Scientist: The surface this minibinder covers on ZapA, a cell division protein from Bacillota, is a largely hydrophobic stretch of helices plus the edge of a strand.

The target sequence is: MVSRKKEIAKVAVEIFGEKYVIKGPEDPDYIQLLADRVDQKMHELSIKCPNLSVSKLAVLTAINLADELSKLQEDYDHLVNLLEEKKRLGSLEAEMGPRLRQSQAT

The 64-residue starting binder is: MDEDKELIKKLRKELAGLLALIMIVLEIAAEDGDFSKEELEELKKRVEEAAKKFGAKYLDIEKS

This is the structural model for those sequences.
Amino acid sequence: MVSRKKEIAKVAVEIFGEKYVIKGPEDPDYIQLLADRVDQKMHELSIKCPNLSVSKLAVLTAINLADELSKLQEDYDHLVNLLEEKKRLGSLEAEMGPRLRQSQAT
Amino acid sequence: MDEDKELIKKLRKELAGLLALIMIVLEIAAEDGDFSKEELEELKKRVEEAAKKFGAKYLDIEKS
């Protein structure tokens, strides 16, 4: 009587020296991974841009993640378009191929 | 062919993950008071809309 996907996880994490609780219908280990990735990115950027407030560092981190997101979304959209083209071409070949073979049967 | 579908699935998961990271970071940004929640709300709406597109699950974050 358990589905991990339906339960609300509650995970205590530490991000850039502050403690948070993250809740949601996600795997607790994945939530921890997300928190660790945010923490790592914030630390990386704090080295490049010292003396930012945590709030400004967080906004800068979000901008950098949005840039990564935009690039990944372009790859996703491109792949989806390619697969849709393959599906259309495959359907046309399936319709034409058997029909042509039937008419030219030896 | 199954490889292409697995790549799509992986990319969707990565997109959802990045959106979740951005949502976490924007909540942190709102807590320190340099930016009002109103100034960040438009960015959060855009991120939430994108998150729904890729099936990212809502995560609630509170400072403890």
């Amino acid at each position: 009587m358990v589905s991990r996907k339906k339960e609300i996880a509650k995970v205590a994490v530490e991000i850039f020296g502050e403690k948070y609780v993250i809740k949601g219908p996600e795997d607790p280990d994945y939530i921890q991974l997300l928190a660790d990735r945010v923490d790592q990115k914030m630390h990386e950027l704090s080295i490049k841009c010292p003396n930012l407030s945590v709030s400004k560092l967080a906004v800068l981190t979000a901008i950098n993640l949005a840039d990564e997101l935009s690039k990944l979304q372009e790859d996703y959209d491109h792949l989806v378009n390619l697969l849709e083209e393959k599906k259309r071409l495959g359907s046309l070949e399936a319709e034409m191929g058997p029909r042509l073979r039937q008419s030219q049967a030896t | 062919m199954d490889e292409d579908k697995e790549l799509i699935k992986k990319l969707r998961k990565e997109l959802a993950g990045l959106l979740a990271l951005i949502m976490i970071v924007l909540e942190i940004a709102a807590e320190d008071g340099d930016f009002s929640k109103e100034e960040l709300e438009e960015l959060k709406k855009r991120v939430e809309e994108a998150a729904k597109k890729f099936g990212a699950k809502y995560l609630d974050i509170e400072k403890s």

How do they fit together?

Colleague: The binder's long first helix lies along the target helices, followed by a loop, a second helix and a short strand that pairs with the target's. Nothing here is measured; all structures and effects on binding are predictions.

Scientist: The first step makes I61Y and K63F in the binder's strand. Is binding diminished?

Colleague: Yes, it is predicted to weaken, so neither is kept. Y61 exchanges target Y20 for L34, while F63 gives up the salt bridge to target E18. Binder S64 also loses its backbone pairing with target K19, suggesting that two aromatic rings fit this strand poorly.

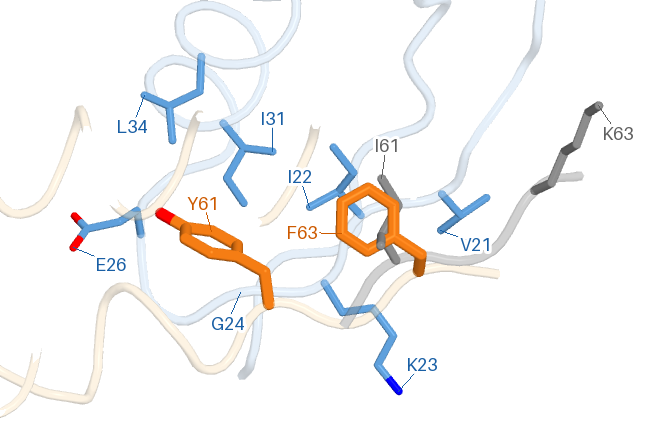
I61Y and K63F near target I22 and L34, with the old binder laid onto the new pose, old side chains gray, new ones orange and target residues blue. These views use one predicted model apiece and draw its polar contacts as dashes; the discussion ignores those that don't recur across predictions.

Scientist: Should I worry that V25I and A29G, in the first helix, might wreck binding?

Colleague: Yes, predicted binding worsens, and both are dropped. I25 meets the same target residues as valine: V38, A58, T61 and A62. G29 loses the backbone hydrogen bond to target S55, perhaps because glycine loosens the helix end.

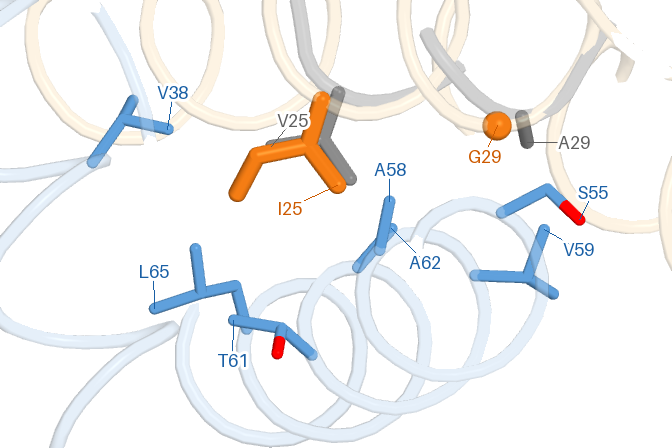
V25I and A29G with target V38, S55, A58 and A62.

Scientist: What do the loop mutations D32I and S64K do to predicted binding?

Colleague: Decline. I32 touches target V54 and S55 but cannot make aspartate's hydrogen bond to the S55 backbone, and binder A29 loses its bond to S55 too. That may outweigh K64's new packing against target K19 and V21. The starting design stays.

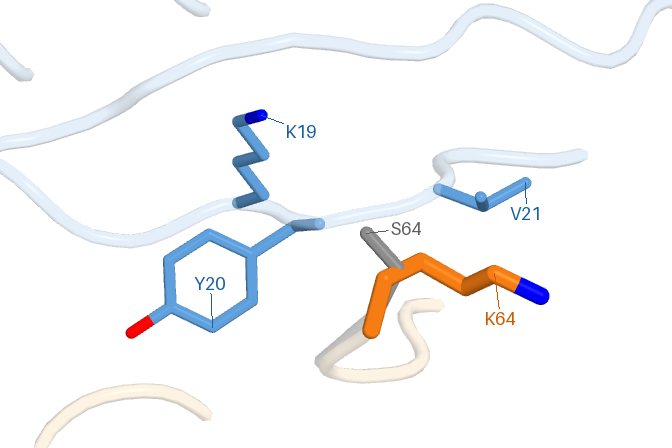
S64K beside target K19, Y20 and V21.

Scientist: Claim: L15I with D34E beats the best design so far. Agree or disagree?

Colleague: Agree, it is predicted to bind better, and both carry forward. In the first helix, binder I15 keeps target L69, L72, Q73 and Y76. In the loop, E34 retains the hydrogen bond to target S53 and adds a salt bridge to K56. Glutamate's longer reach plausibly helps, though the mutations aren't separated.

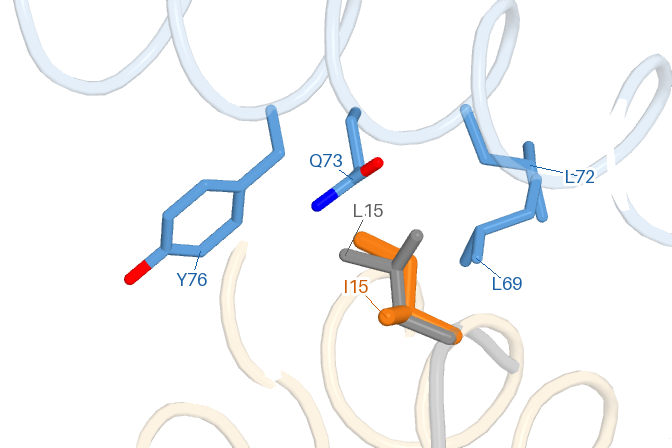
L15I among target L69, L72, Q73 and Y76.

Scientist: Is binding diminished with I8V and K63F?

Colleague: Yes, in the model, so both are discarded. V8, early in the first helix, keeps target L79 and L83 and adds V80. F63 retains target Y20 but loses the E18 salt bridge, and binder E34 loses its bridge too. Both steps containing K63F fare worse, which suggests that lysine's charge is useful.

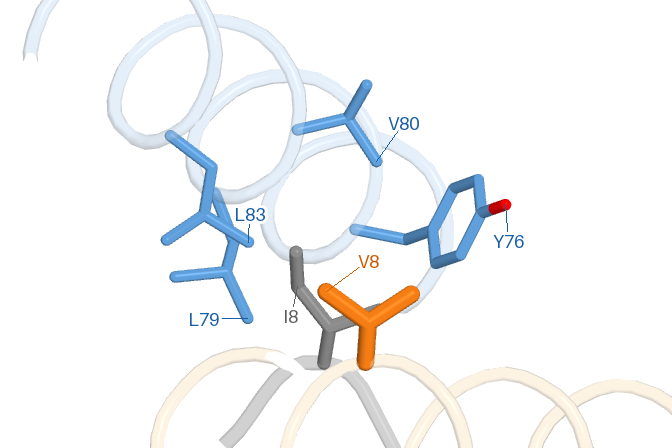
I8V near target L79, V80 and L83.

Scientist: I'm worried L11I and V25A might spoil binding. Should I be?

Colleague: No, predicted binding is about the same, and neither is adopted. In the first helix, I11 trades target D75 for L72, while the smaller A25 loses target V38 and A58. The contacts don't explain why that loss is tolerated.

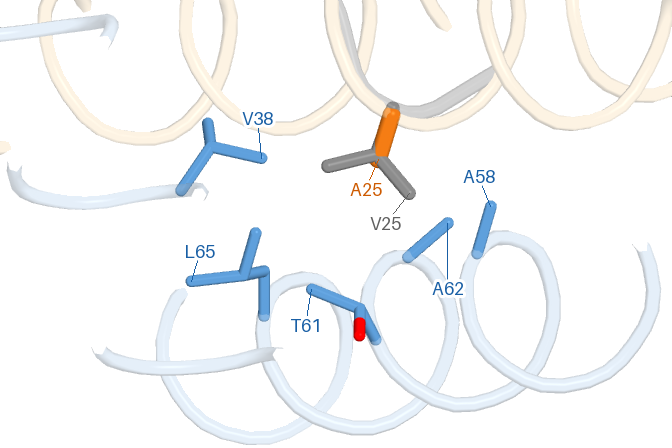
V25A with target V38, A58, T61 and A62.

Scientist: Give me a verdict on the predicted effect of V25I with L59H.

Colleague: Decline. I25 again reaches nothing new. In the loop before the strand, H59 gains a hydrogen bond to target E26 and leaves G24, while the salt bridges to target E26 and K56 disappear. That may be a poor exchange, and neither mutation stays.

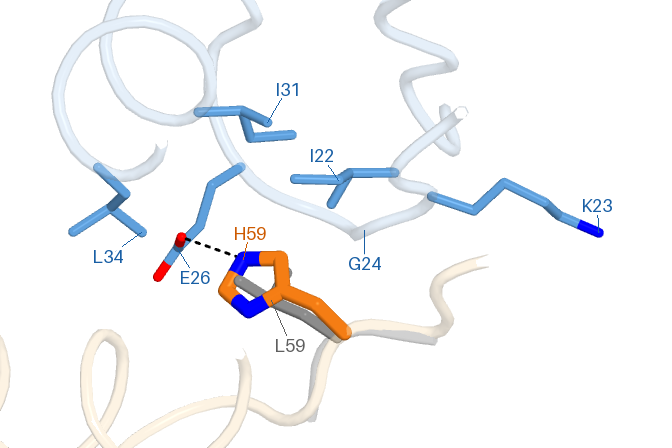
L59H near target I22, G24, E26 and I31.

Scientist: Claim: I24F with E62W improves on the best design so far. Do you agree?

Colleague: I disagree; predicted binding is far worse, so both go. F24, in the first helix, adds target L34, and W62 keeps its strand pairing while lying against target V21 and K23. However, a hydrogen bond to target S55 and the salt bridge to E26 vanish. The added bulk may disturb the fit.

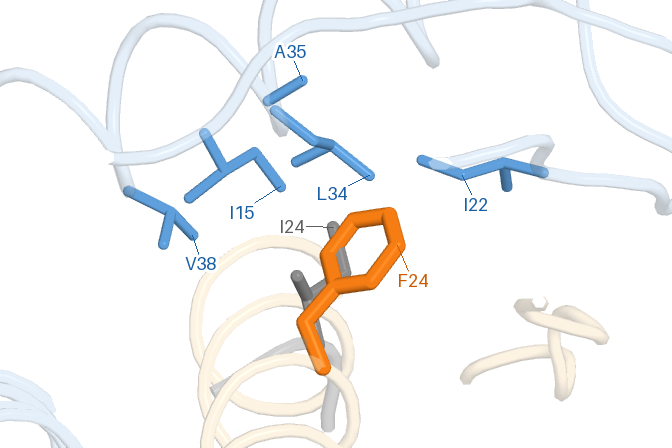
I24F among target I22, L34 and V38.

Scientist: Do A20Q and I61V diminish binding?

Colleague: No, the model has it enhanced, and both are kept. From the first helix, Q20 still touches target L34 and now hydrogen-bonds to E26 and Y30, which alanine's methyl group cannot do. V61 preserves the strand's contacts with target Y20 and I22. The new bonds are a plausible cause, but either mutation could contribute.

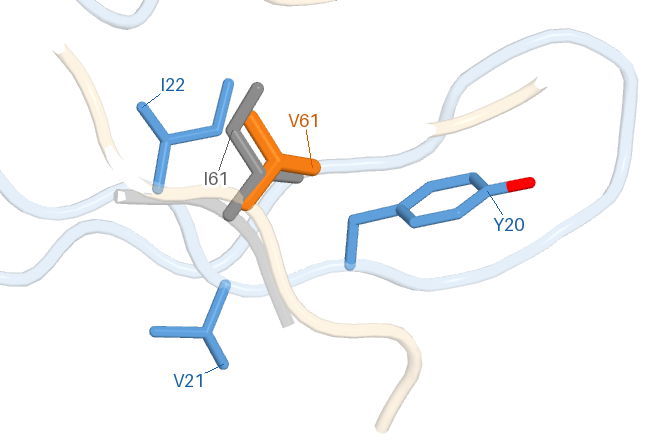
I61V beside target Y20, V21 and I22.

Scientist: Should I fear for binding with V25L and L43F?

Colleague: No, it is expected to strengthen, and both join the best design so far. L25 keeps valine's partners and also reaches target M42. In the second helix, L43 only grazes target I63, whereas F43 rests against A62, I63 and A66. Together they appear to fill hydrophobic space more completely.

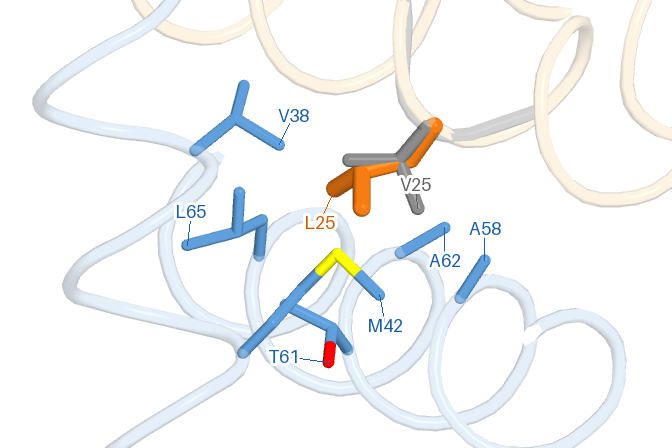
V25L among target V38, M42, A58 and A62.

Scientist: A verdict on the predicted effect of F54Y and D60T?

Colleague: None. Either ring at position 54, in the second helix, meets target Q73 and Y76. Strand position 60 binds target K23 through its backbone, which threonine also supplies. Neither is retained.

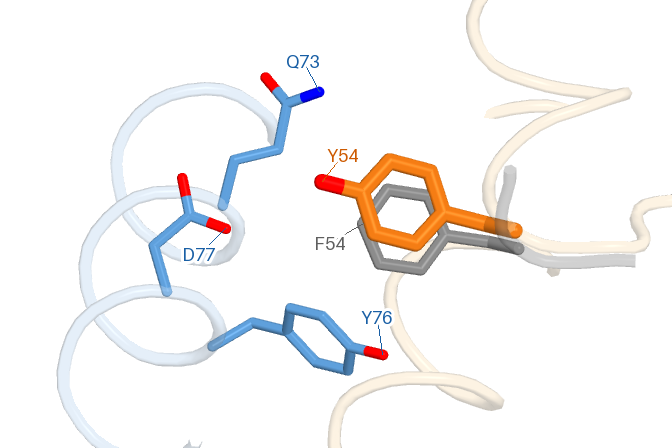
F54Y near target Q73, Y76 and D77.

Scientist: Claim: D2N with I22M makes a better binder. Agree or disagree?

Colleague: Disagree; the prediction is about equal, so the design stands. Both lie in the first helix, where position 2 has no lasting contact with the target, and methionine covers target L65 and A66 as isoleucine does.

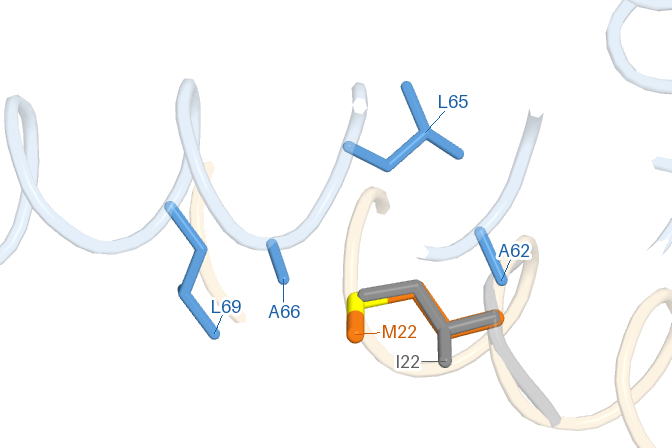
Binder I22M near target L65 and A66.

Scientist: Is binding diminished by D60T with S64V?

Colleague: No, it is predicted to hold level, and neither is taken up. Backbone pairing with target K23 and K19 survives. The terminal V64 gives up serine's additional hydrogen bond but lies against target K19 and Y20, which may compensate.

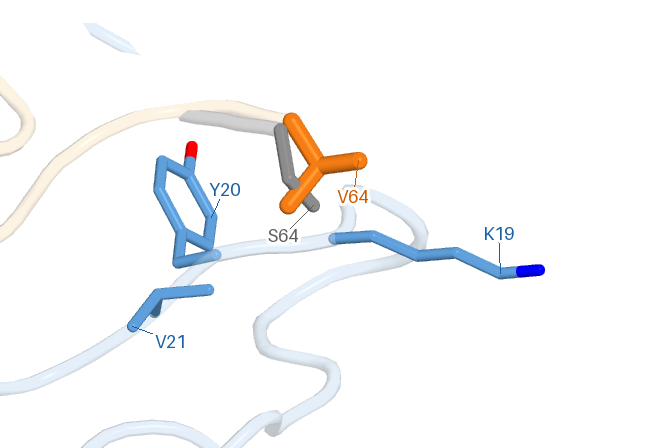
S64V beside target K19, Y20 and V21.

Scientist: I'm worried about I8E with L25I. Should I be?

Colleague: Yes, binding is predicted to worsen, so both are rejected. E8 hydrogen-bonds to target Y76 but loses V80 and L83, a greasy patch probably ill suited to charge. I25 keeps leucine's partners, yet binder A29 loses its bond to target S55. Every step with isoleucine at 25 fares worse, possibly because of its shape, though it always has a companion mutation.

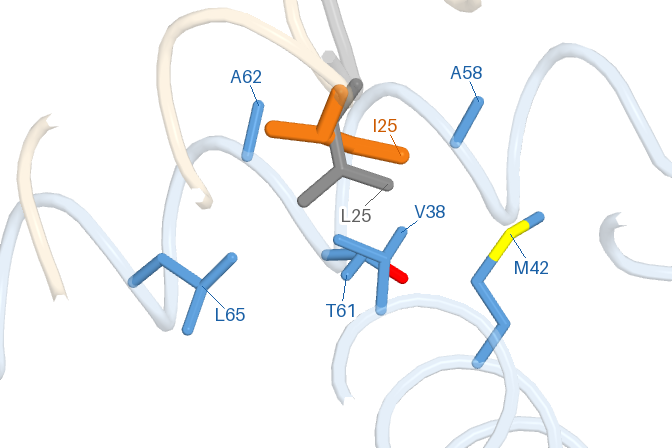
L25I among target V38, M42, A58 and A62.

Scientist: Sum up the predicted effect of R12M and L25Q.

Colleague: Decline, and a large one, so neither stays. In the first helix, M12 loses arginine's hydrogen bond to target Y76 while reaching L69, L72 and Q73. Q25 leaves target V38, A58, T61 and A62 and hydrogen-bonds to Y20. The binder shifts, and its D4 loses target L83 and K86. Burying a polar amide may be too costly, though R12M could share the blame.

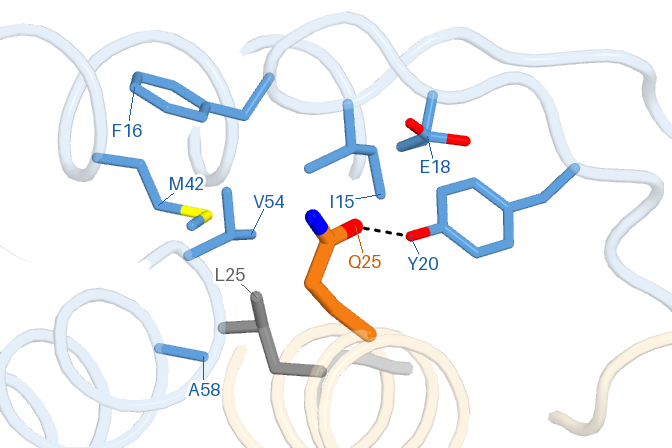
L25Q near target Y20, M42 and A58, with the old binder laid onto the new pose.

Scientist: Claim: F54Y with S64V outdoes the best design so far. Agreed?

Colleague: No, modelled binding is about equal, and nothing carries forward. Y54 keeps target Q73 and Y76, while V64 again swaps a hydrogen bond for packing and preserves its pairing with target K19.

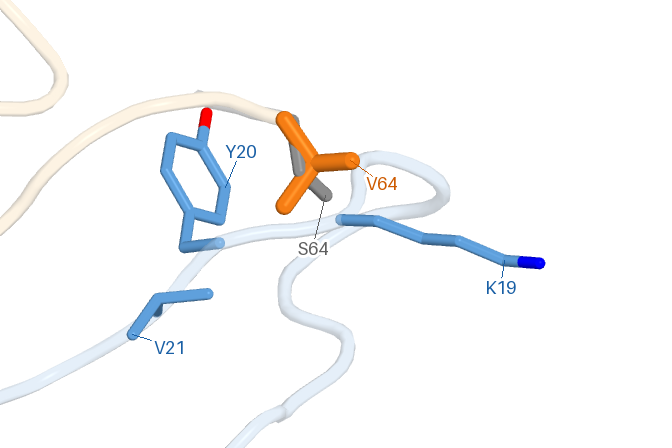
S64V with target K19, Y20 and V21.

Scientist: Do G17A and L18T, in the first helix, diminish binding?

Colleague: No, predicted binding is much the same, and both are left out. Like glycine, A17 only brushes the target around Y30 and L34. T18 keeps target L69 and trades E68 for L65. A new salt bridge from binder E14 to target R37 may offset the smaller side chain.

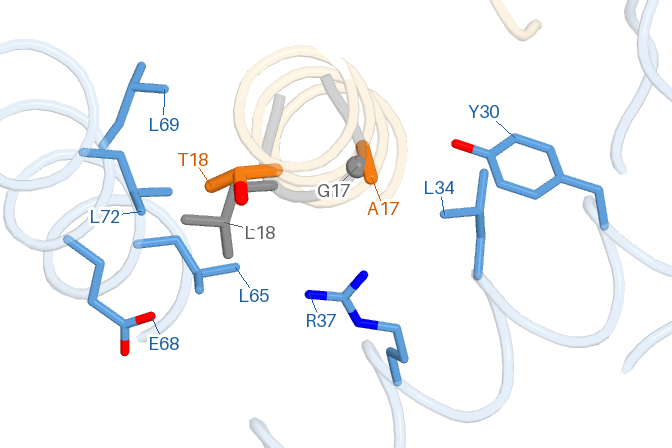
G17A and L18T near target Y30, R37, L65 and L69.

Scientist: Should I worry about combining I22M and D60T in the binder?

Colleague: No, the model suggests it leaves binding alone. Packing against target L65 and A66 persists, as does the backbone bond to K23. The design is unchanged.

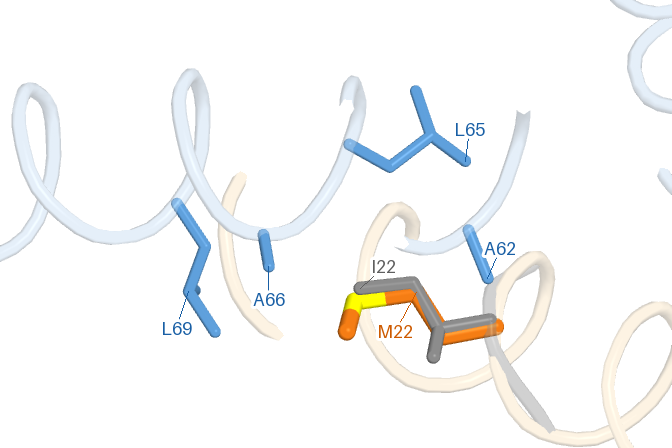
Binder I22M with target A62, L65, A66 and L69.

Scientist: Which design is best overall?

Colleague: The one carrying L15I, A20Q, V25L, D34E, L43F and I61V. It is predicted to bind far better than the start, with a confidently modelled interface.

Its sequence is: MDEDKELIKKLRKEIAGLLQLIMILLEIAAEDGEFSKEELEEFKKRVEEAAKKFGAKYLDVEKS

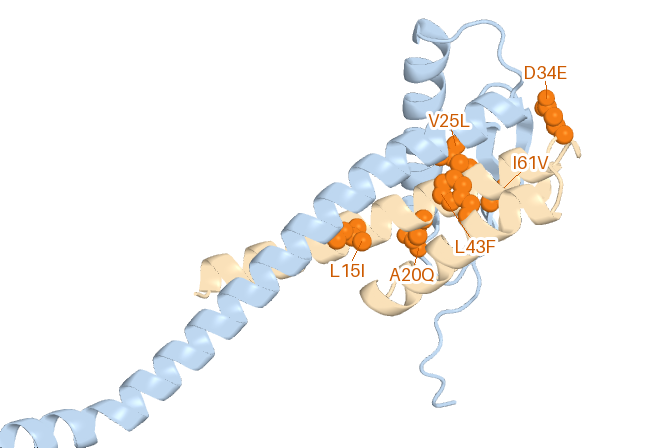
The final complex, with the target pale blue, the binder pale orange and side chains that differ from the start as orange spheres.

Scientist: So what does this target want from a binder?

Colleague: The predictions favor a hydrophobic helical face, with binder positions 8, 11 and 15 along target L69 to L83, and 21, 22, 24, 25 and 28 in the central patch. Leucine at 25 with phenylalanine at 43 extends that packing. Around it, they favor polar binder residues with partners in reach: Q20 for target E26 and Y30, D32 for S55, E34 for S53 and K56, and K63 for E18. Binder positions 60, 62 and 64 pair through the backbone, and 60 and 64 tolerate modest substitutions.

Since the mutations come in pairs, individual preferences are inferences. Still, the predictions argue against glutamine or isoleucine at binder position 25, charge at 8, glycine at 29, losing the hydrogen bonds to target S55, and bulky aromatics at binder positions 24 and 61 to 63.